The most distinctive feature of this site was a single phenylalanine. It sat in a loop of the target, and side chains from both chains of the antibody packed against it. The target was a nucleotidyltransferase domain-containing protein from bacteria, and the binder was an antibody Fv, with a heavy chain (HC) and a light chain (LC). All the structures here, and all the gains and losses in binding, were computed by a model that scores predicted interfaces; nothing was measured.

Target sequence: MPLPNLNHEGELPEGIHPATIDEVVAQFGSGTEQRVVVTERLKHIYQLAKETGHLQRLLIFGSYITAKPKPNDIDVVIIFDDDFDIAACTEDIERLLTHQQTENEFGASIFWIRPSLLFLETLEEFVEGWQVKRDGTRRGIIEVRK

Starting design: VH: QVQLQESGPGLVAPSQSLSITCTVSGFSLSSTHMNWVRQPPGKGLEWLGMIYNDGSTSYNSALKSRLSISKDNSKSQVFLKMNSLHTDDTARYYCARFKMPRRSYWGQGTTLTVSS VL: DIVLTQSPASLSASVGETVTITCRASGNILFLLAWYQQKQGKSPQLLVYYASNLGDGVPSRFSGSGSGTQYSLKINSLQPDDFGSYYCQHFYNLPLTFGGGTKLEIK

Predicted starting complex, target first:
Amino acid sequence: MPLPNLNHEGELPEGIHPATIDEVVAQFGSGTEQRVVVTERLKHIYQLAKETGHLQRLLIFGSYITAKPKPNDIDVVIIFDDDFDIAACTEDIERLLTHQQTENEFGASIFWIRPSLLFLETLEEFVEGWQVKRDGTRRGIIEVRK
Amino acid sequence: QVQLQESGPGLVAPSQSLSITCTVSGFSLSSTHMNWVRQPPGKGLEWLGMIYNDGSTSYNSALKSRLSISKDNSKSQVFLKMNSLHTDDTARYYCARFKMPRRSYWGQGTTLTVSS
Amino acid sequence: DIVLTQSPASLSASVGETVTITCRASGNILFLLAWYQQKQGKSPQLLVYYASNLGDGVPSRFSGSGSGTQYSLKINSLQPDDFGSYYCQHFYNLPLTFGGGTKLEIK
């Protein structure tokens, strides 16, 4: 099913919306030069995450999936399986996952975790929590599906 | 409304056992992790252990041999048991839900004094 | 066990100043760190989770940052209500240890 239309605030309606990468690109991947640039970063992140062989889930949040004409970066959450070991990754993947967490020169904010590292909350709570904005209001996010 | 309240014995002699009950309301224990934390007078916080939503447990390794955490989902109660008490176990004991979704909920704590 | 070292152990500052409290981990904890505020006689309250996300109702003058082994809590424009103790806690592996705490005294 295609992604729903943005609401009056320029955001996805509340919920976790499944979409293929192509569906995300179709809705958010054009319109400005900045969106083209950020979209290529998203594709790159997704490809590198898949190349680990440990990708379970990928969530997209933040201004990229809004009506904002020039989103500054791509915001993602990556859930790997429990066998994932960052020390065993290629230099490209390790650099991506390490540098992007410290606030970024590359225009992406990447959070990543394995389910066994979820001591603060359950996996369901963790995923659903990314719908909550800083002011406590909620908006939709995207979960990338195959 | 979310509420957590600890109840315990207050004063216990060395070598005896501690049993503290945390009663919760406003959420289901089957859907969350619950934690025990203690704070000696004038000192910092020490994590004791947790019980996961599914009932499995994990403990602070330094205290593991003396600790037992359990719960009763139907009574909305979490239990902490600690054996072989010493005076160093004197502290305020808290039960806590560390995050839901953007705030923590802690009980008021209950004070345990271990003294002969 | 991962040890969290907070600095400073105590500090005094005037209303309106900006302060920074640090938390150094003995090993990489990714972003899996929280900050708590504890007023005297009260239970701790969540300020920051996952290193940089503000808890519910926390004023924007608080900010968290860091990754790997180095983390900071910054308080801009101190208010009288900011007096108390501050603790970091990690969630990377067991046990879920706390830092030793920082007492903040407002002049």

Residues are numbered sequentially along each chain shown. The phenylalanine was target F119. In the starting design, H33 and M50 of HC and F91, L94 and L96 of LC all packed on it. Next to it, target L120 took F98 and K99 of HC and Y50 and F91 of LC. Around this greasy center lay acidic residues: target E121 paired with HC K99, and target E125 with HC R97. At one edge, a loop running from V132 to G136 carried the charged residues K133, R134 and D135. Each variant below was compared with the baseline, meaning the best design so far.

The first variant carried one mutation, LC D56W, in CDR-L2. Predicted affinity fell, and the baseline stayed as it was. D56 had made no steady contact, whereas W56 packed on target G136 and nearby LC L54 reached R134. The pose shifted, however, and HC K99 lost its salt bridge with E121. Trading a charge pair for contacts at the edge was probably a poor exchange.

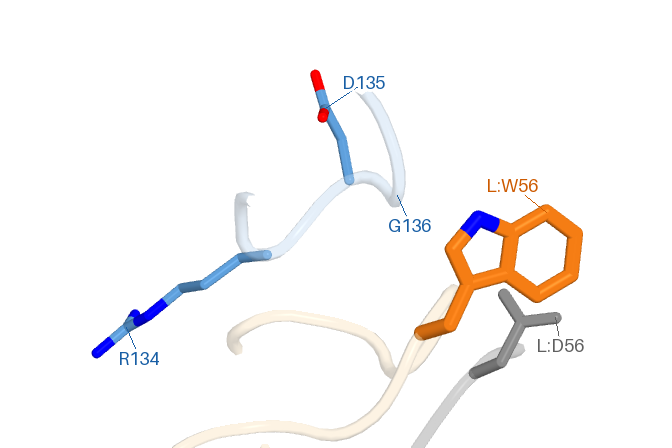
LC D56W near target R134, D135 and G136, with the old side chain in gray, the new one in orange and the target's residues in blue. The close-ups each come from a single predicted structure, whose polar contacts are dashed; some don't hold up in repeat predictions, and the text doesn't count them.

Next came three mutations together: HC N53S, HC K99R and LC F91Q. Predicted affinity fell again, so none was kept. Position 53 made only slight contact with target T122 before and after. R99 gave up the salt bridge with E121 and instead hydrogen-bonded to the backbone of E125, while Q91 kept L120 but lost F119. LC Y50 also lost its hydrogen bond to E121. Leaving that acid with fewer partners may have been costly, but the three mutations could not be separated.

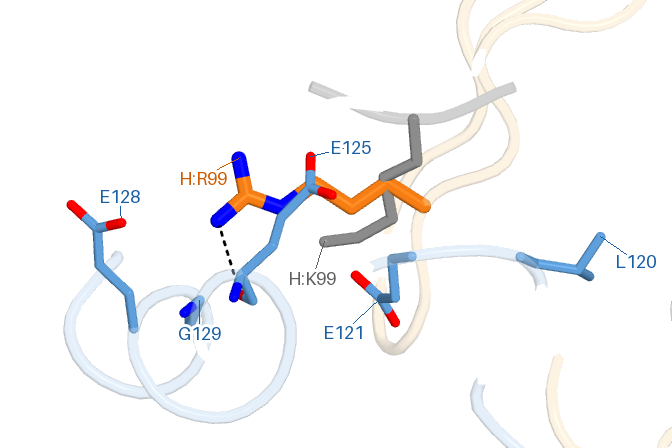
HC K99R, with target L120, E121, E125, E128 and G129.

Another triple variant combined HC S31F, HC R102Q and LC L30V. Its predicted affinity fell sharply, and the baseline was unchanged. Previously S31 had sat close to target T122 and E125, R102 had packed on V132, and L30 had packed on W112. The model found no pose it could trust for the variant, so there were no new contacts to read and no way to say which mutation did the harm.

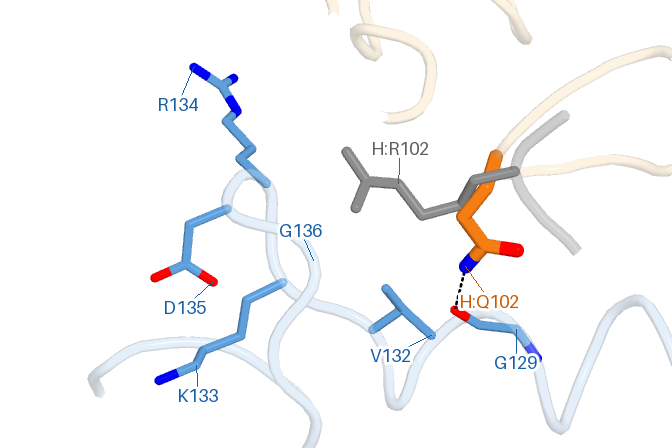
HC R102Q, with target G129, V132, K133, R134, D135 and G136.

HC R102N then changed the same CDR-H3 position alone. Predicted affinity rose, and N102 joined the baseline. The listed contact was the same before and after, packing on target V132, so contacts did not explain the gain. One possibility is that losing a positive charge near K133 and R134 eased repulsion. R102Q had removed that charge too, but in company with two other mutations, so it does not settle the point.

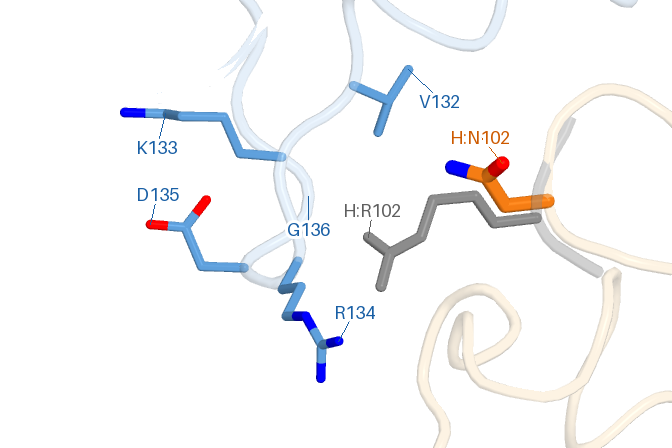
HC R102N, with target V132, K133, R134, D135 and G136.

The following variant changed three light-chain residues: Y50D, F91V and L96G. Predicted affinity fell sharply, and all three were dropped. In the baseline, Y50 packed on target L120, E121 and F126 and hydrogen-bonded to E121, F91 packed on F119 and L120, and L96 packed on F119. Again no trustworthy pose emerged. All three replacements were smaller, and D50 would also have brought a negative charge toward E121, so a weakened center is a fair guess, though no single mutation can be blamed.

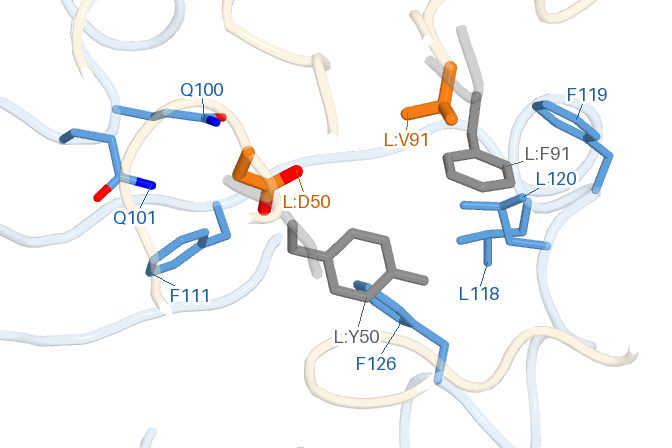
LC Y50D and F91V, with target Q100, Q101, F111, L118, F119, L120 and F126.

HC F98E placed an acid in the middle of CDR-H3. Predicted affinity fell, and F98 was retained. E98 still packed on target L120, but its neighbor K99 lost both its packing on L120 and E121 and its salt bridge with E121. New packing by M100 on E121 and by P101 on G129 did not make up for this. A charged side chain is likely a poor match for a leucine that an aromatic ring had covered.

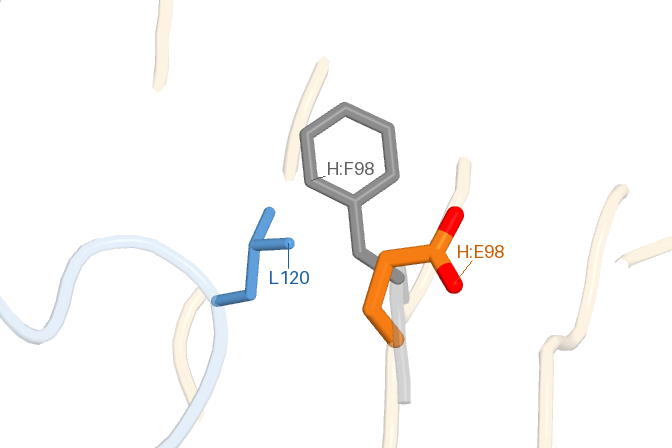
HC F98E, with target L120.

Three tyrosines were replaced at once in the next variant, by HC Y52F, LC Y50V and LC Y92I. Predicted affinity fell sharply, and the baseline stood. Y52 and Y92 had made only slight contacts, with target F119 and with L117 and F119 respectively, while Y50 had been a major contact, including its hydrogen bond to E121. With no reliable pose, the cause remained open. Valine cannot replace that side-chain hydrogen bond, which makes Y50V a suspect but not a proven culprit.

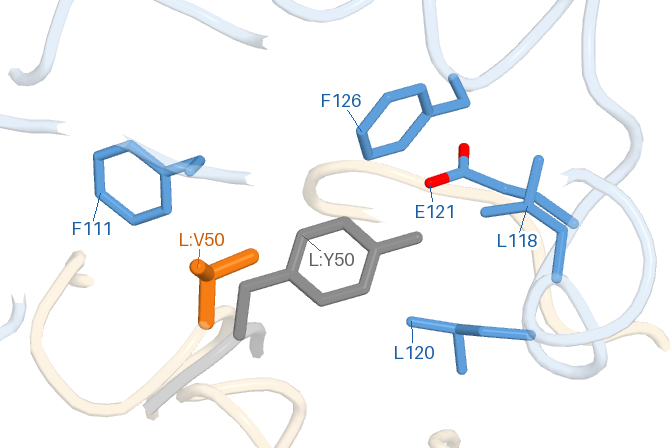
LC Y50V laid onto the earlier design's pose, with target F111, L118, L120, E121 and F126.

A further light-chain triple joined L32F, D56W and Y92F. Predicted affinity rose, and all three entered the baseline. F32 moved from L32's partner, target L117, to I113; W56 packed on D135 and G136; F92 made the same slight contacts as Y92. Elsewhere, HC N102 gained a hydrogen bond to the backbone of K133, and LC Y50 gained F111 while losing L120. D56W alone had lowered predicted affinity in the starting design, so its value may depend on its surroundings. The added aromatic surface may have helped, but the credit belongs to the set.

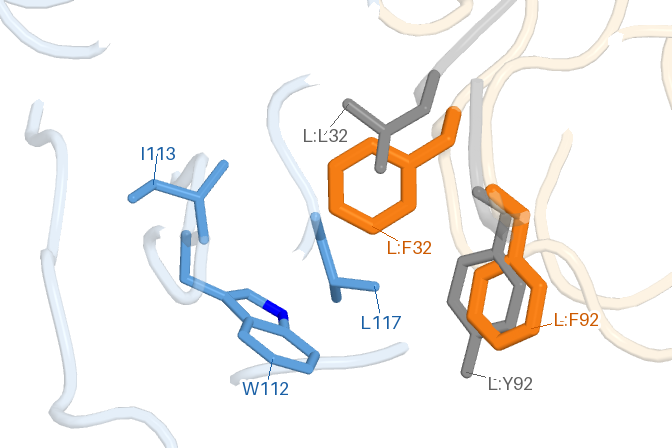
LC L32F and Y92F, with target W112, I113 and L117.

HC M100H was tested on that new baseline. Predicted affinity rose, and H100 was carried forward. M100 had made no steady contact, whereas H100 both packed on target E125 and hydrogen-bonded to it. HC Y52 also began to pack on F119. Histidine's polar ring probably suits an acidic neighbor better than methionine's nonpolar chain does.

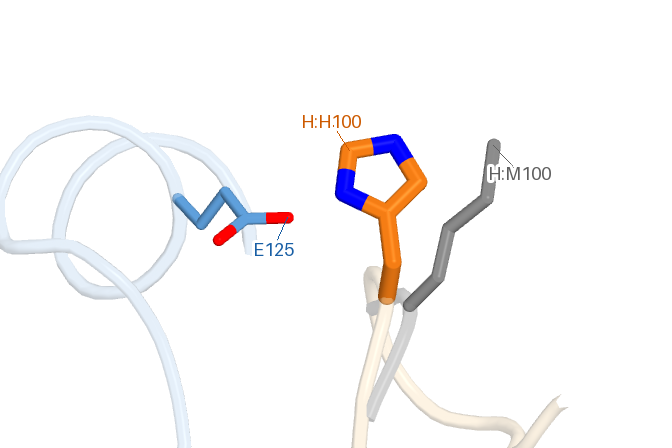
HC M100H, with target E125.

LC F91Q, seen earlier in a group, was now made alone. Predicted affinity fell, and F91 stayed. Q91 still packed on target L120, but HC H33 lost T122 and HC Y52 lost F119, against a single gain, LC F32 on L117. A polar amide is likely a weaker partner for leucine than a phenyl ring is.

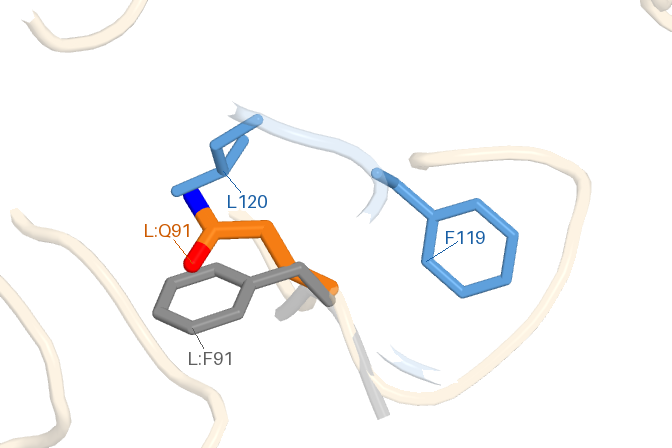
LC F91Q, with target F119 and L120.

HC K99R also returned alone. Predicted affinity fell, so the lysine remained. R99 kept its packing on target L120 and its salt bridge with E121, losing only its packing on E121, while H33 gained F119 and P101 gained G129. Since the charge was preserved, the contacts gave little explanation; perhaps arginine's larger head group fitted less well.

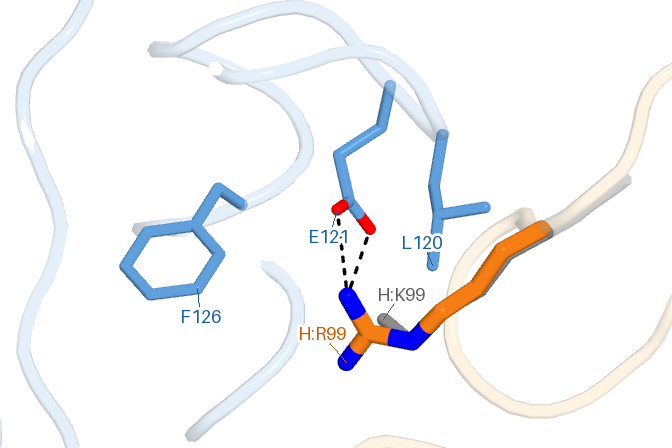
HC K99R, with target L120, E121 and F126.

With HC S58D, in CDR-H2, predicted affinity was essentially unchanged, and the baseline kept its serine. Neither S58 nor D58 made a steady contact with the target, which fits the flat result. HC M50 did lose its packing on F119, apparently at little cost.

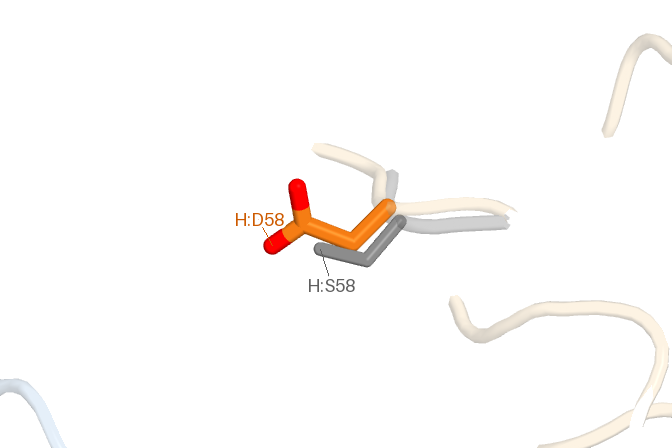
HC S58D, with no target residue close enough to be drawn.

HC R97T removed a positive charge from CDR-H3. Predicted affinity fell sharply, and R97 was kept. Its salt bridge with target E125 vanished, and T97 made no steady contact. K99 formed a salt bridge with E125 instead, but gave up its packing on L120 and E121. H33 gained contacts with L118 and F119, yet these did not compensate. Threonine is short and uncharged, so it could not replace the lost charge pair.

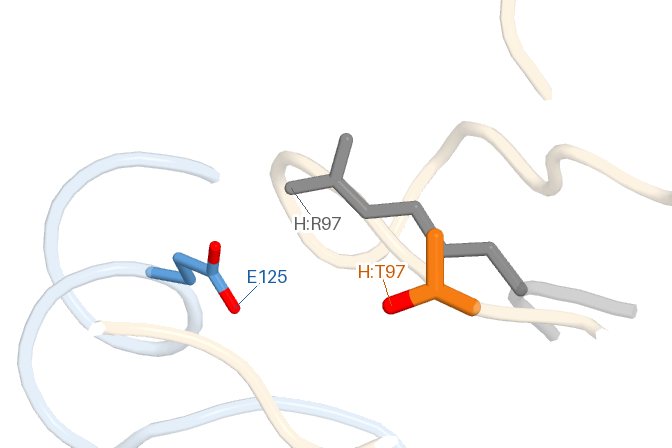
HC R97T, with target E125.

Finally, HC T32L altered CDR-H1. Predicted affinity fell, and the baseline held. T32 had lightly touched target T122; L32 lightly touched T122 and E125, while HC Y52 lost its packing on F119. A nonpolar leucine probably gains little beside a threonine and a glutamate.

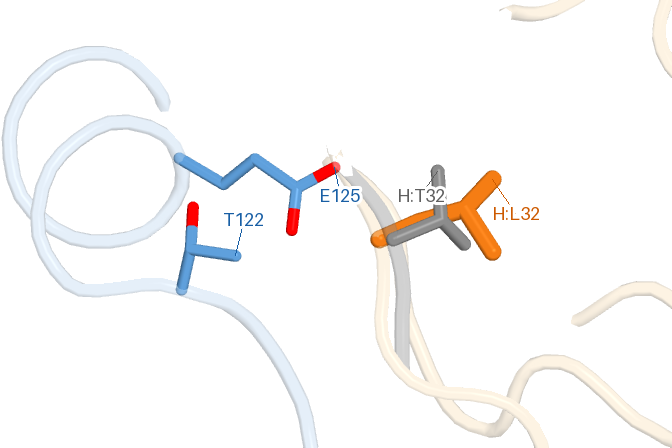
HC T32L, with target T122 and E125.

The best design therefore carried five mutations: HC R102N and M100H, and LC L32F, D56W and Y92F. Its predicted affinity was far higher than that of the starting design, and the model was confident in its interface. Whether it binds in reality is unknown.

Final design: VH: QVQLQESGPGLVAPSQSLSITCTVSGFSLSSTHMNWVRQPPGKGLEWLGMIYNDGSTSYNSALKSRLSISKDNSKSQVFLKMNSLHTDDTARYYCARFKHPNRSYWGQGTTLTVSS VL: DIVLTQSPASLSASVGETVTITCRASGNILFFLAWYQQKQGKSPQLLVYYASNLGWGVPSRFSGSGSGTQYSLKINSLQPDDFGSYYCQHFFNLPLTFGGGTKLEIK

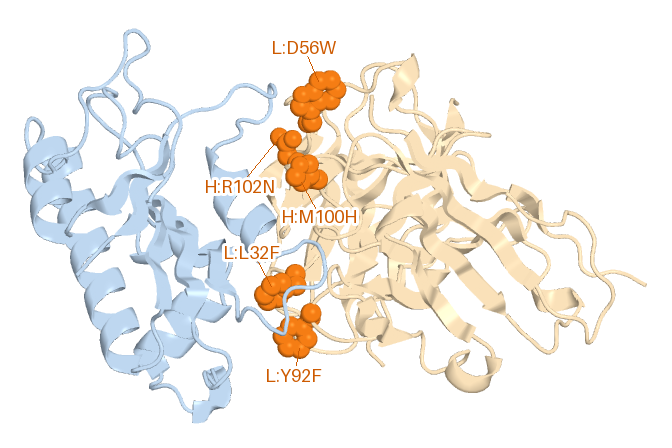
The whole final complex, with the target in pale blue, the binder in pale orange and the side chains that differ from the start as orange spheres.

Taken together, the predictions favored a binder with a greasy center and a basic, polar rim. For target F119 and L120, they favored keeping HC F98 and LC F91 aromatic: glutamate at the first and glutamine at the second each lowered predicted affinity alone. LC Y50 probably belongs here too, with its hydrogen bond to E121, though it was changed only in groups. For the acidic residues, they favored arginine at HC 97, facing E125, where the loss was largest for any single mutation; lysine rather than arginine at HC 99, facing E121; and histidine at HC 100, also facing E125. Near the V132 to G136 loop, asparagine at HC 102 was preferred to arginine. Aromatic residues at LC 32, 56 and 92 were favored as a set, with their separate shares unknown. HC 58 seemed tolerant, while HC 32 was better left as threonine. The main things to avoid were acidic or polar side chains over L120, and the loss of positive charge opposite E125.